# Fitting a minibinder to the loops of a flavodoxin family protein

The surface this binder covers is a cluster of loops and nearby helix and strand residues on a flavodoxin family protein from the Terrabacteria group. It offers exposed backbone, aromatic rings and charges of both signs. The binder is a helical miniprotein of 64 residues.

Target sequence: MMRVIVLHTSPNDDGLTASLAEAAVAGANAAGAEAEMVKLTALDIPSCRQCNNGWGMCRTEGRCGYSDDFNPLREKLWAADAWVLVTPVYFGEPSEIAKSFMDRLRRCNVGAKGEGLAEKPVIGVAAAGGSGRGTATCLLALDRFYGHINAQVADLITVTRRSAEYKREAVRAAAQAMVEAMQA

Starting binder: GLDELADKVVEYLKRNGVSNPEHLEITKEVIRKYNGTAKEALEYFIDNYLDDDMLRAIQKDLGI

Modelled complex:
């Protein structure tokens, strides 16, 4: 059975980013995967502490030396077959919480030596407010991050207030298609 | 006034995961320069720089 981890950063369980994450879960489950949703705002994952003026165990062992909530979640991602990241667009970027997690993932992925996130299918979702300002730049930041970790980008999806209803369906369908492609 | 709104929004953001000094300064500048009501300024700022989940959260916190 394929395992899919769906990450979101909403402080609320009933917000747009949470509903997009739920849609991804539903799509993955519909294709026969076991999907798990993880709320990053419920976890203690501060930014990288730059061990030894740069790198620590992340480079040599593929794990962080600190005992916060990062390593348990990293281990779930290492063990997953695919993943989804849903972030709000804050100032044209992923949220600070999403960025903290992405930064620490990139560092540990270096030390994983191909056993981490490399070639692992991923969907990125960037959800903005009414104007849509910043959605494109946020999505490009996700794409650059996925390139740094050599993930297999299955889809990159922008969502605004105006597109939320049909983009929720797009997220569901994309997650379903991602899992189906892995099974082919 | 809009100066007071800007200060309140900045303080809310600091408590809720927005710590980058440049983003906090943008928040103050955008809200303070807005030509309109406080409600309109908040909606304009959020529409362009954050998201609807944040708008609802700030409106609830500030009682707007």
């Amino acid at each position: 059975m394929m395992r899919v981890i769906v990450l979101h950063t909403s402080p609320n369980d009933d917000g747009l980013t949470a509903s997009l994450a739920e849609a991804a879960v539903a799509g993955a489950n519909a294709a026969g995967a076991e999907a798990e949703m993880v709320k990053l705002t419920a976890l203690d994952i501060p930014s990288c502490r730059q061990c030894n003026n740069g790198w620590g165990m992340c480079r040599t062992e593929g794990r962080c030396g600190y005992s916060d909530d990062f390593n348990p979640l990293r281990e779930k991602l290492w063990a997953a077959d695919a993943w989804v990241l849903v972030t709000p667009v804050y100032f044209g970027e992923p949220s600070e919480i999403a960025k903290s997690f992405m930064d620490r993932l990139r560092r540990c992925n270096v030390g994983a030596k191909g056993e981490g996130l490399a070639e692992k299918p991923v969907i990125g979702v960037a959800a903005a407010g009414g104007s849509g300002r910043g959605t494109a730049t946020c999505l490009l930041a996700l794409d650059r991050f996925y390139g740094h970790i050599n993930a297999q980008v299955a889809d990159l999806i922008t969502v605004t207030r105006r597109s939320a209803e049909y983009k929720r369906e797009a997220v569901r369908a994309a997650a379903q298609a991602m899992v189906e492609a892995m099974q082919a | 006034g809009l100066d007071e709104l800007a200060d309140k929004v900045v303080e809310y953001l600091k408590r809720n995961g927005v710590s980058n000094p440049e983003h906090l300064e943008i928040t103050k500048e955008v809200i303070r320069k807005y030509n309109g009501t406080a409600k309109e300024a908040l909606e304009y700022f959020i529409d362009n720089y954050l998201d609807d989940d944040m708008l609802r959260a700030i409106q609830k916190d500030l009682g707007i």

Nothing here is measured in an experiment: both structures and binding effects are computational predictions. Each variant carries one or more replacements in the binder and is compared with the parent, the best design up to that point.

## 1. His23→Arg

His23, in the binder's second helix, rests against the target's Phe91. With arginine here, the binder is expected to bind about as tightly as before.

Arg23 keeps that contact, forms salt bridges with target Glu93 and Glu96, and hydrogen-bonds to the target backbone at Tyr90 and Pro94. Meanwhile, binder Asp51 loses touch with target Ala128. The cost of ordering a flexible, well-hydrated side chain may offset the new bonds. His23 stays.

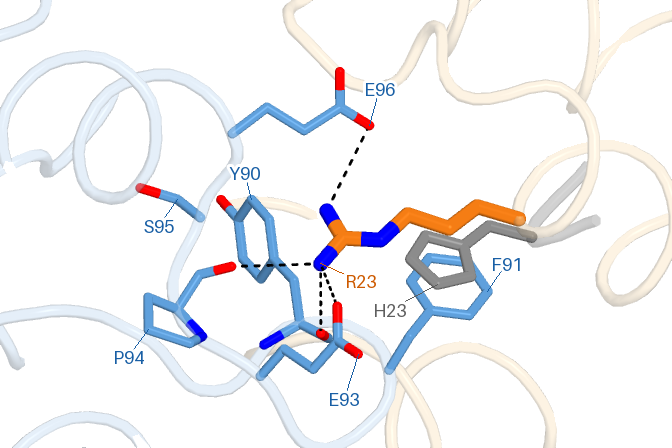
His23→Arg beside target Phe91, Glu93 and Glu96, with the old side chain gray, the new one orange and target residues blue. The close-ups each come from a single predicted structure, whose polar contacts are dashed; the text follows the consensus of the predictions, so the two can differ.

## 2. Phe45→Gly, Asp52→Gln and Asp53→Asn

Phe45 packs against target Phe91, Asp52 pairs with target Arg161, and Asp53 hydrogen-bonds to the backbone of target Leu16. Should these replacements be adopted, the target is predicted to be held far more weakly.

No reliable bound structure emerges. Losing a ring and two negative charges, while putting flexible glycine in a helix, offers several possible causes that cannot be separated.

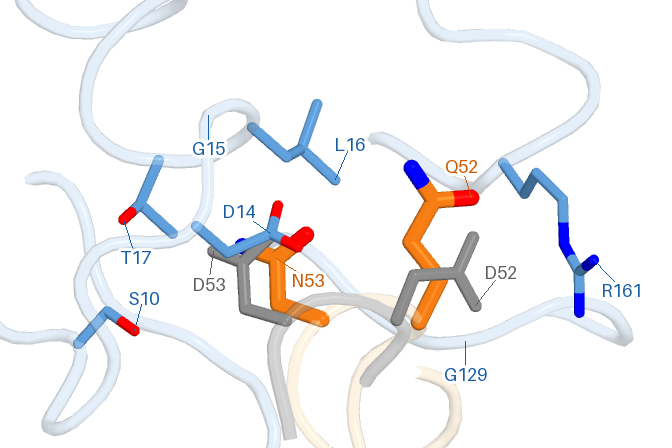
Asp52→Gln and Asp53→Asn near target Gly15, Leu16, Thr17 and Arg161.

## 3. Lys8→Arg

Lys8, in the first helix, makes no lasting contact with the target. The predicted consequence of Lys8→Arg for complex formation is essentially nil.

Arginine keeps the positive charge and also stays clear of the target, which probably explains the tie. The parent is unchanged.

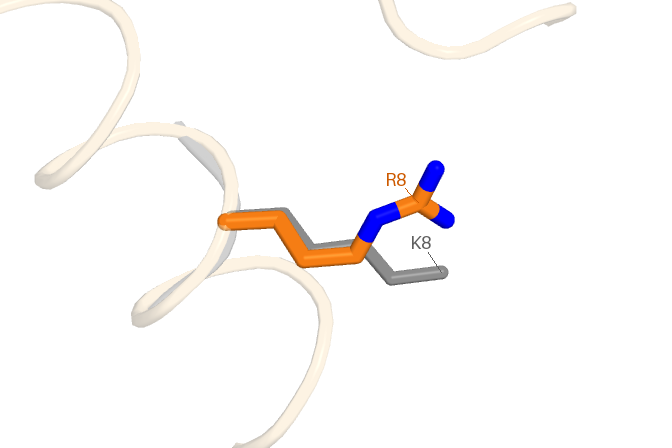
Lys8→Arg, with no target residue near enough to draw.

## 4. Tyr49→Asp

Tyr49, in the third helix, packs against target Phe91, and their backbones share a hydrogen bond. Under Tyr49→Asp, the modelled interface becomes weaker.

Both contacts persist, and binder Asp47 even adds a hydrogen bond to the backbone of target Ser131. A short, charged side chain is probably a poorer neighbor for a phenyl ring than tyrosine's broad face.

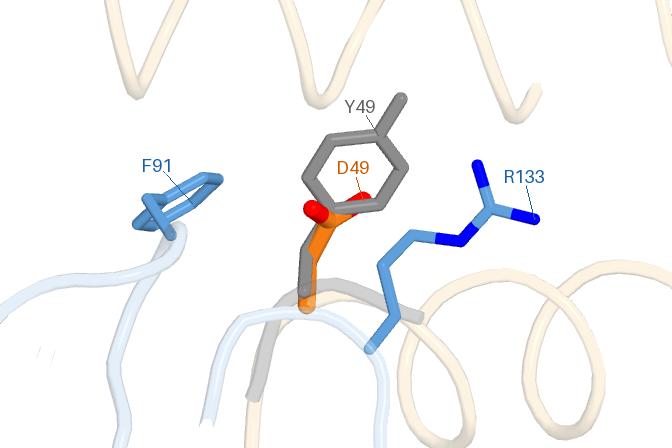
Tyr49→Asp with target Phe91 and Arg133.

## 5. Asp47→Glu, Leu50→Asp and Asp51→Glu

Asp47 bonds to target Ser131 and Arg161. In the loop that follows, Leu50 lies against target Tyr90 and Phe91, and Asp51 against target Pro88 and Ala128. These replacements, when placed in the parent, shift predicted binding very unfavorably.

The variant has no dependable placement on the target. Putting a charge against two aromatic rings could be responsible, as could lengthening either aspartate.

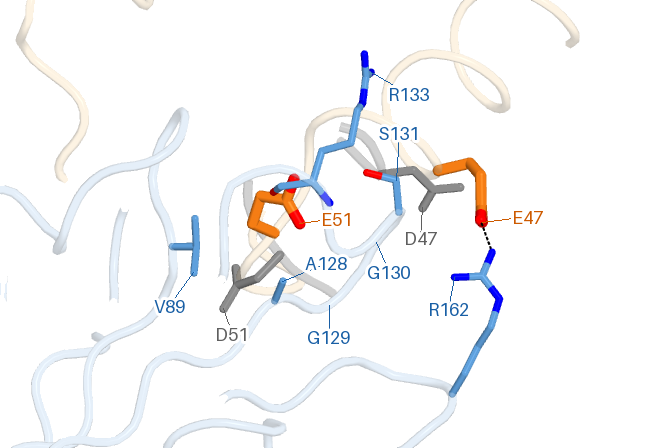
Asp47→Glu and Asp51→Glu along the target's Ala128 to Ser131 loop.

## 6. Ser19→His, Ile46→Ala and Asn48→His

Ser19, in a loop, hydrogen-bonds to target Glu96. Ile46 has no regular target contact, while Asn48 bonds to target Ser131 and leans on target Arg133. Against the parent, this variant wins on predicted affinity.

His19 preserves the bonding to Glu96, and Ala46 stays off the target. His48 gives up the hydrogen bond and packs against both Ser131 and Arg133. Its ring may suit that surface, or alanine may steady the helix, but no single replacement can be credited. All three pass into the new parent.

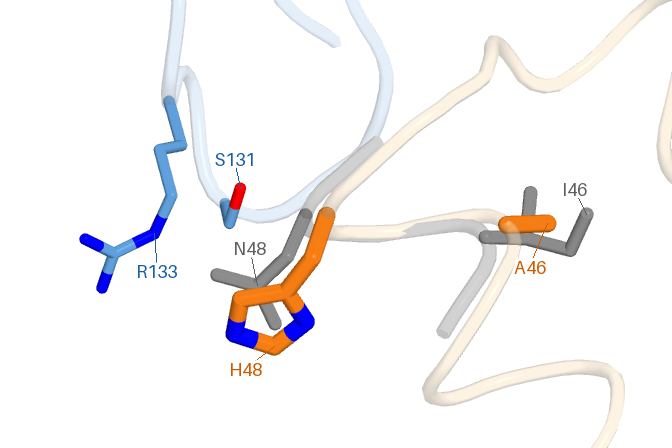
Asn48→His and Ile46→Ala, shown with target Ser131 and Arg133.

## 7. His23→Ile, Tyr49→Gln and Asp53→Tyr

His23 and Tyr49 both touch target Phe91. In this parent, Asp53 of the fourth helix nestles into the target's Ser10 to Thr17 stretch, bonding to side chains and backbone. With these replacements, the binder is expected to bind much less tightly.

No trustworthy complex is found. Backbone amides and hydroxyls make a good home for a small carboxylate, so tyrosine at 53 is a plausible culprit, though the changes around Phe91 may matter too.

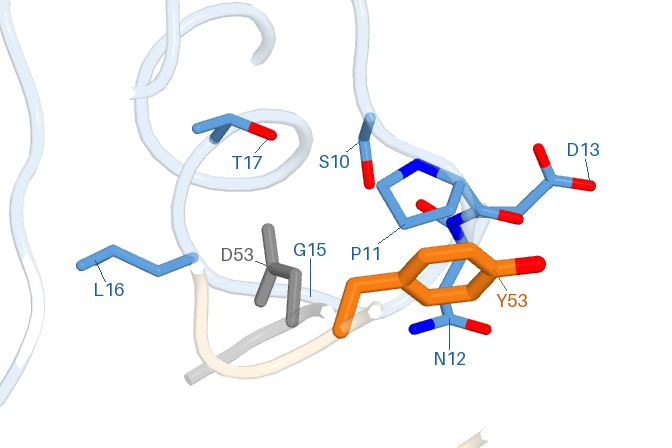
Asp53→Tyr, laid onto the parent's pose, beside target residues including Ser10, Asn12, Leu16 and Thr17.

## 8. Tyr12→Ala

The binder's Tyr12 sits in the first helix and has no sustained contact with the target. Should alanine take its place, the target is predicted to be held more tightly.

Ala12 makes no steady contact either, but binder His23 gains a hydrogen bond to target Glu93. The effect seems indirect, perhaps a small adjustment in how the helices settle. This variant becomes the parent.

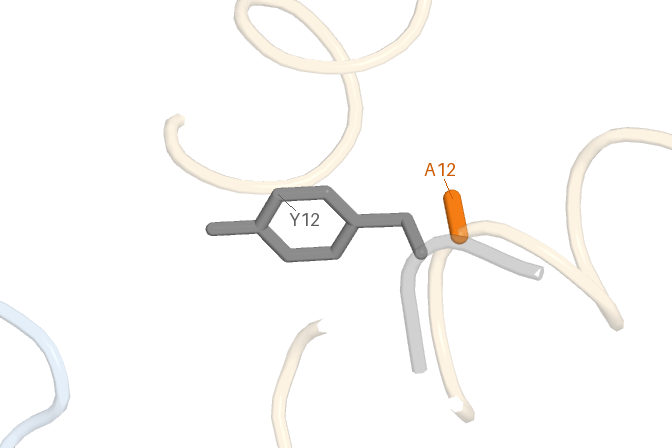
Tyr12→Ala, too far from the target for any of its residues to appear.

## 9. Asn20→Asp, His23→Asp and His48→Glu

Asn20 bonds through its backbone to target Glu96. His23 touches target Phe91 and Glu93, and His48 lies on target Ser131 and Arg133. For complex formation, the computed result is a loss.

Glu48 gains a salt bridge with Arg133 and a hydrogen bond to Ser131, and Asp20 keeps the backbone bond. Asp23, however, loses the bond to Glu93 and brings negative charge close to Glu96. Repulsion at this acidic patch may outweigh the new pairing.

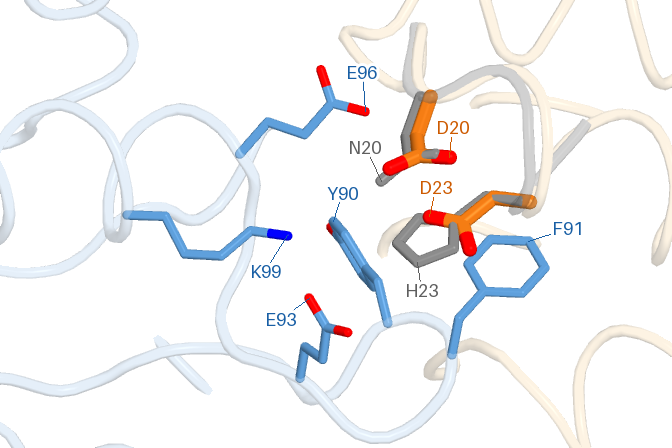
Asn20→Asp and His23→Asp near target Phe91, Glu93, Glu96 and Lys99.

## 10. Val18→Arg, Asp47→Asn and His48→Phe

Val18 only grazes target Tyr90, Phe91 and Glu96. Asp47 bonds to the target's Gly130 and Ser131 and pairs with its Arg161, while His48 rests on target Ser131 and Arg133. Under these replacements, the interface is predicted to become far weaker.

Arg18 forms a salt bridge with Glu96, and Phe48 packs much as histidine does. Asn47 keeps the loop hydrogen bonds but loses the Arg161 salt bridge. The binder's His19 and His23 side chains also lose their bonds to the target's glutamates. Both the missing charge and that disturbance are likely contributors.

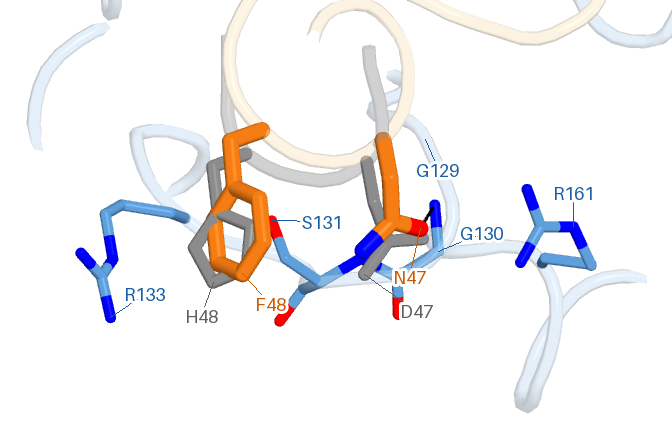
Asp47→Asn and His48→Phe with target Gly130, Ser131, Arg133 and Arg161.

## 11. His19→Tyr, Tyr49→His and Asp53→Tyr

His19 bonds to target Glu96, Tyr49 lies against target Phe91, and Asp53 bonds to target Ser10 and the Leu16 backbone. Placed in the parent, this set moves predicted binding sharply downward.

Tyr19 trades its side-chain hydrogen bond for packing, while His49 keeps the Phe91 contacts. Tyr53 abandons Ser10 and Leu16 and bonds instead to the target backbone at Asn12 and Asp14. The ring probably cannot fit where aspartate sits, although its share of the loss is unknown.

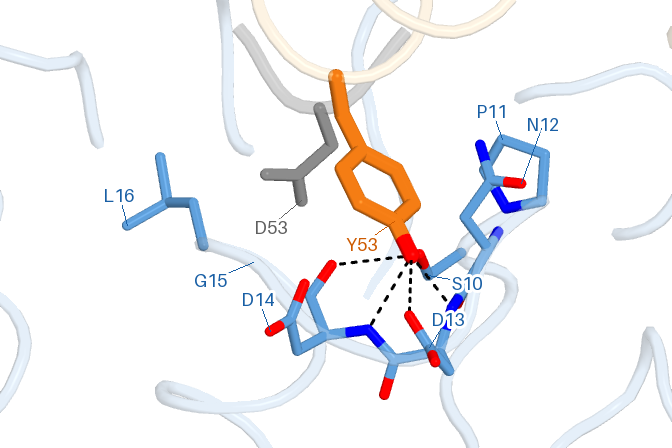
Asp53→Tyr beside the target's Ser10 to Leu16 stretch.

## 12. Asp51→Leu

Asp51 touches only target Ala128 in this parent. Against the parent, the leucine variant loses heavily on predicted affinity.

Leu51 actually touches more of the target, reaching Pro88 and Ala127 as well, so the contacts do not explain the result. Aspartate may shape the binder's loop or help start the next helix in a way leucine cannot.

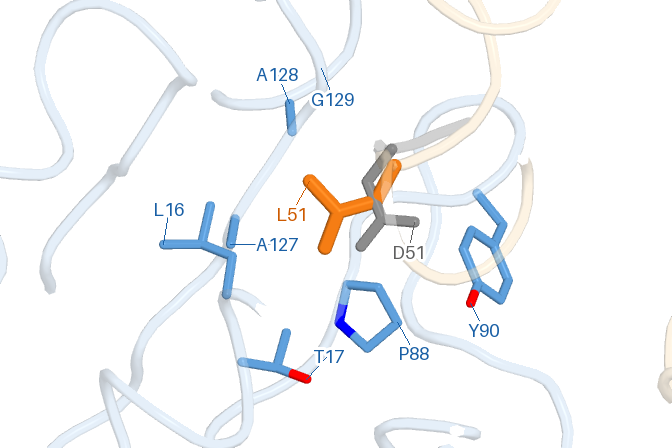
Asp51→Leu among target Pro88, Tyr90, Ala127 and Ala128.

## 13. His48→Ile, Asp51→Val and Met54→Ile

His48 packs against target Ser131 and Arg133, Asp51 against target Ala128, and Met54 against target Tyr90. With these branched side chains, the binder is expected to bind far less tightly.

Ile48 hardly reaches its partners, while Val51 adds target Pro88 and Ala127, and Ile54 adds target Pro11. Elsewhere, binder Leu50 slips off Tyr90. The result echoes the leucine variant at 51, but all three replacements may contribute.

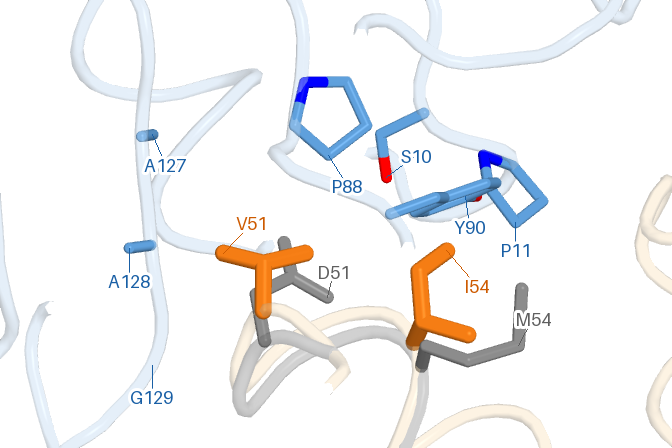
Asp51→Val and Met54→Ile near target Pro11, Pro88, Tyr90 and Ala128.

## 14. Asp51→Tyr

The starting point is again Asp51 resting on target Ala128. Should tyrosine be adopted, the modelled hold on the target is much weaker.

Tyr51 spreads across target Leu16, Pro88, Tyr90, Ala128 and Gly129, yet the extra contact does not pay. With leucine, valine and glutamate also appearing in poorer variants, this position seems to call for aspartate's particular combination of short reach and charge.

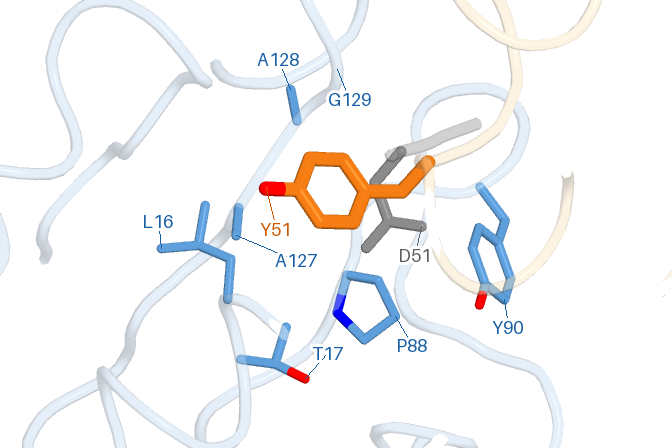
Asp51→Tyr among target Leu16, Pro88, Tyr90, Ala128 and Gly129.

## 15. Leu13→Phe, Gly17→Thr and Asp53→Ser

Leu13 makes no steady target contact, Gly17 just brushes target Glu96, and Asp53 bonds into the target's Ser10 loop. The predicted effect on complex formation is a large loss.

Phe13 skims target Phe91, and Thr17 meets target Ile97. Ser53 bonds to Ser10 and Asn12 but no longer reaches Gly15 or Leu16. A neutral hydroxyl may be a poor substitute for the carboxylate, and replacing glycine could also strain the binder's loop.

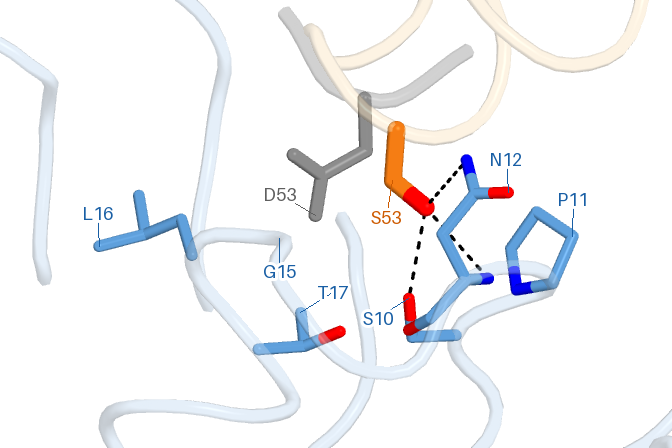
Asp53→Ser with target Ser10, Pro11, Asn12, Gly15 and Leu16.

## 16. Asp47→Leu, Tyr49→Gln and Met54→Phe

Asp47 links the target's Gly130 and Ser131 with its Arg161, while Tyr49 and Met54 cover target Phe91 and Tyr90, respectively. Under these replacements, the computed interface becomes much weaker.

Gln49 and Phe54 keep their partners, but Leu47 loses the salt bridge and the side-chain hydrogen bonds. Binder Leu50 and Asp53 also lose their bonds to the target backbone at Gly129 and Leu16. The loss of polar anchoring probably matters, though no replacement is isolated.

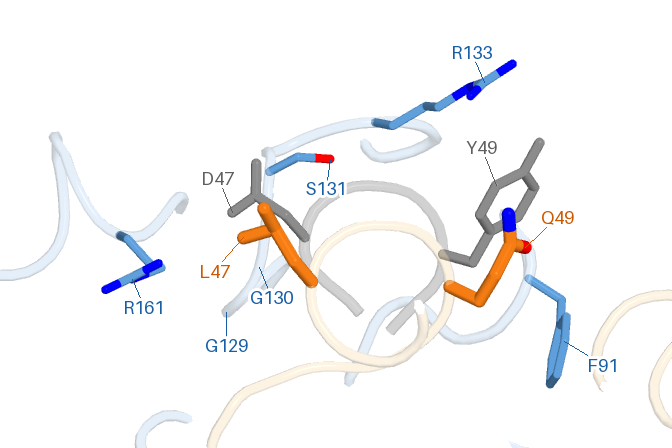
Asp47→Leu and Tyr49→Gln with target Phe91, Gly130, Ser131 and Arg161.

## What this target wants from a binder

The best design is variant 8, which carries Tyr12→Ala, Ser19→His, Ile46→Ala and Asn48→His. Its interface is modelled with confidence, and it is predicted to bind far better than the starting design.

Final binder: GLDELADKVVEALKRNGVHNPEHLEITKEVIRKYNGTAKEALEYFADHYLDDDMLRAIQKDLGI

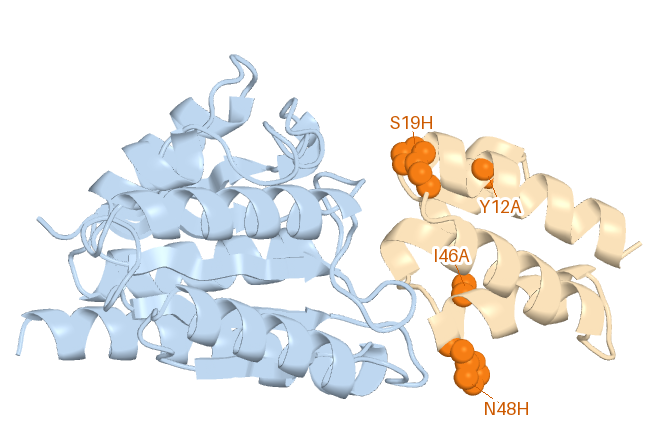
The final complex, with the target pale blue, the binder pale orange and the side chains that differ from the start as orange spheres.

The predictions favor aromatic and nonpolar cover for the target's Tyr90 and Phe91, supplied by binder Ile26, Phe45, Tyr49, Leu50 and Met54. The backbones of binder residues 47, 49 and 50 fasten this segment to the target's loops.

Beside that cover, they favor short acidic side chains: binder Asp47 and Asp52 facing target Arg161, Asp51 by target Ala128, and Asp53 in the target's Ser10 loop. The evidence is most direct for Asp51, since the others change only in combination. Near target Glu93 and Glu96, they favor hydrogen-bond donors such as binder His19 and His23, with arginine tolerated at 23. The best design also has histidine at 48, against target Arg133, and alanine at 12 and 46, off the interface.

The predictions argue against bulky or greasy replacements for the interface aspartates, a carboxylate at 49, and added negative charge near the target's glutamates. On this surface, extra contacts alone are a poor guide to predicted affinity.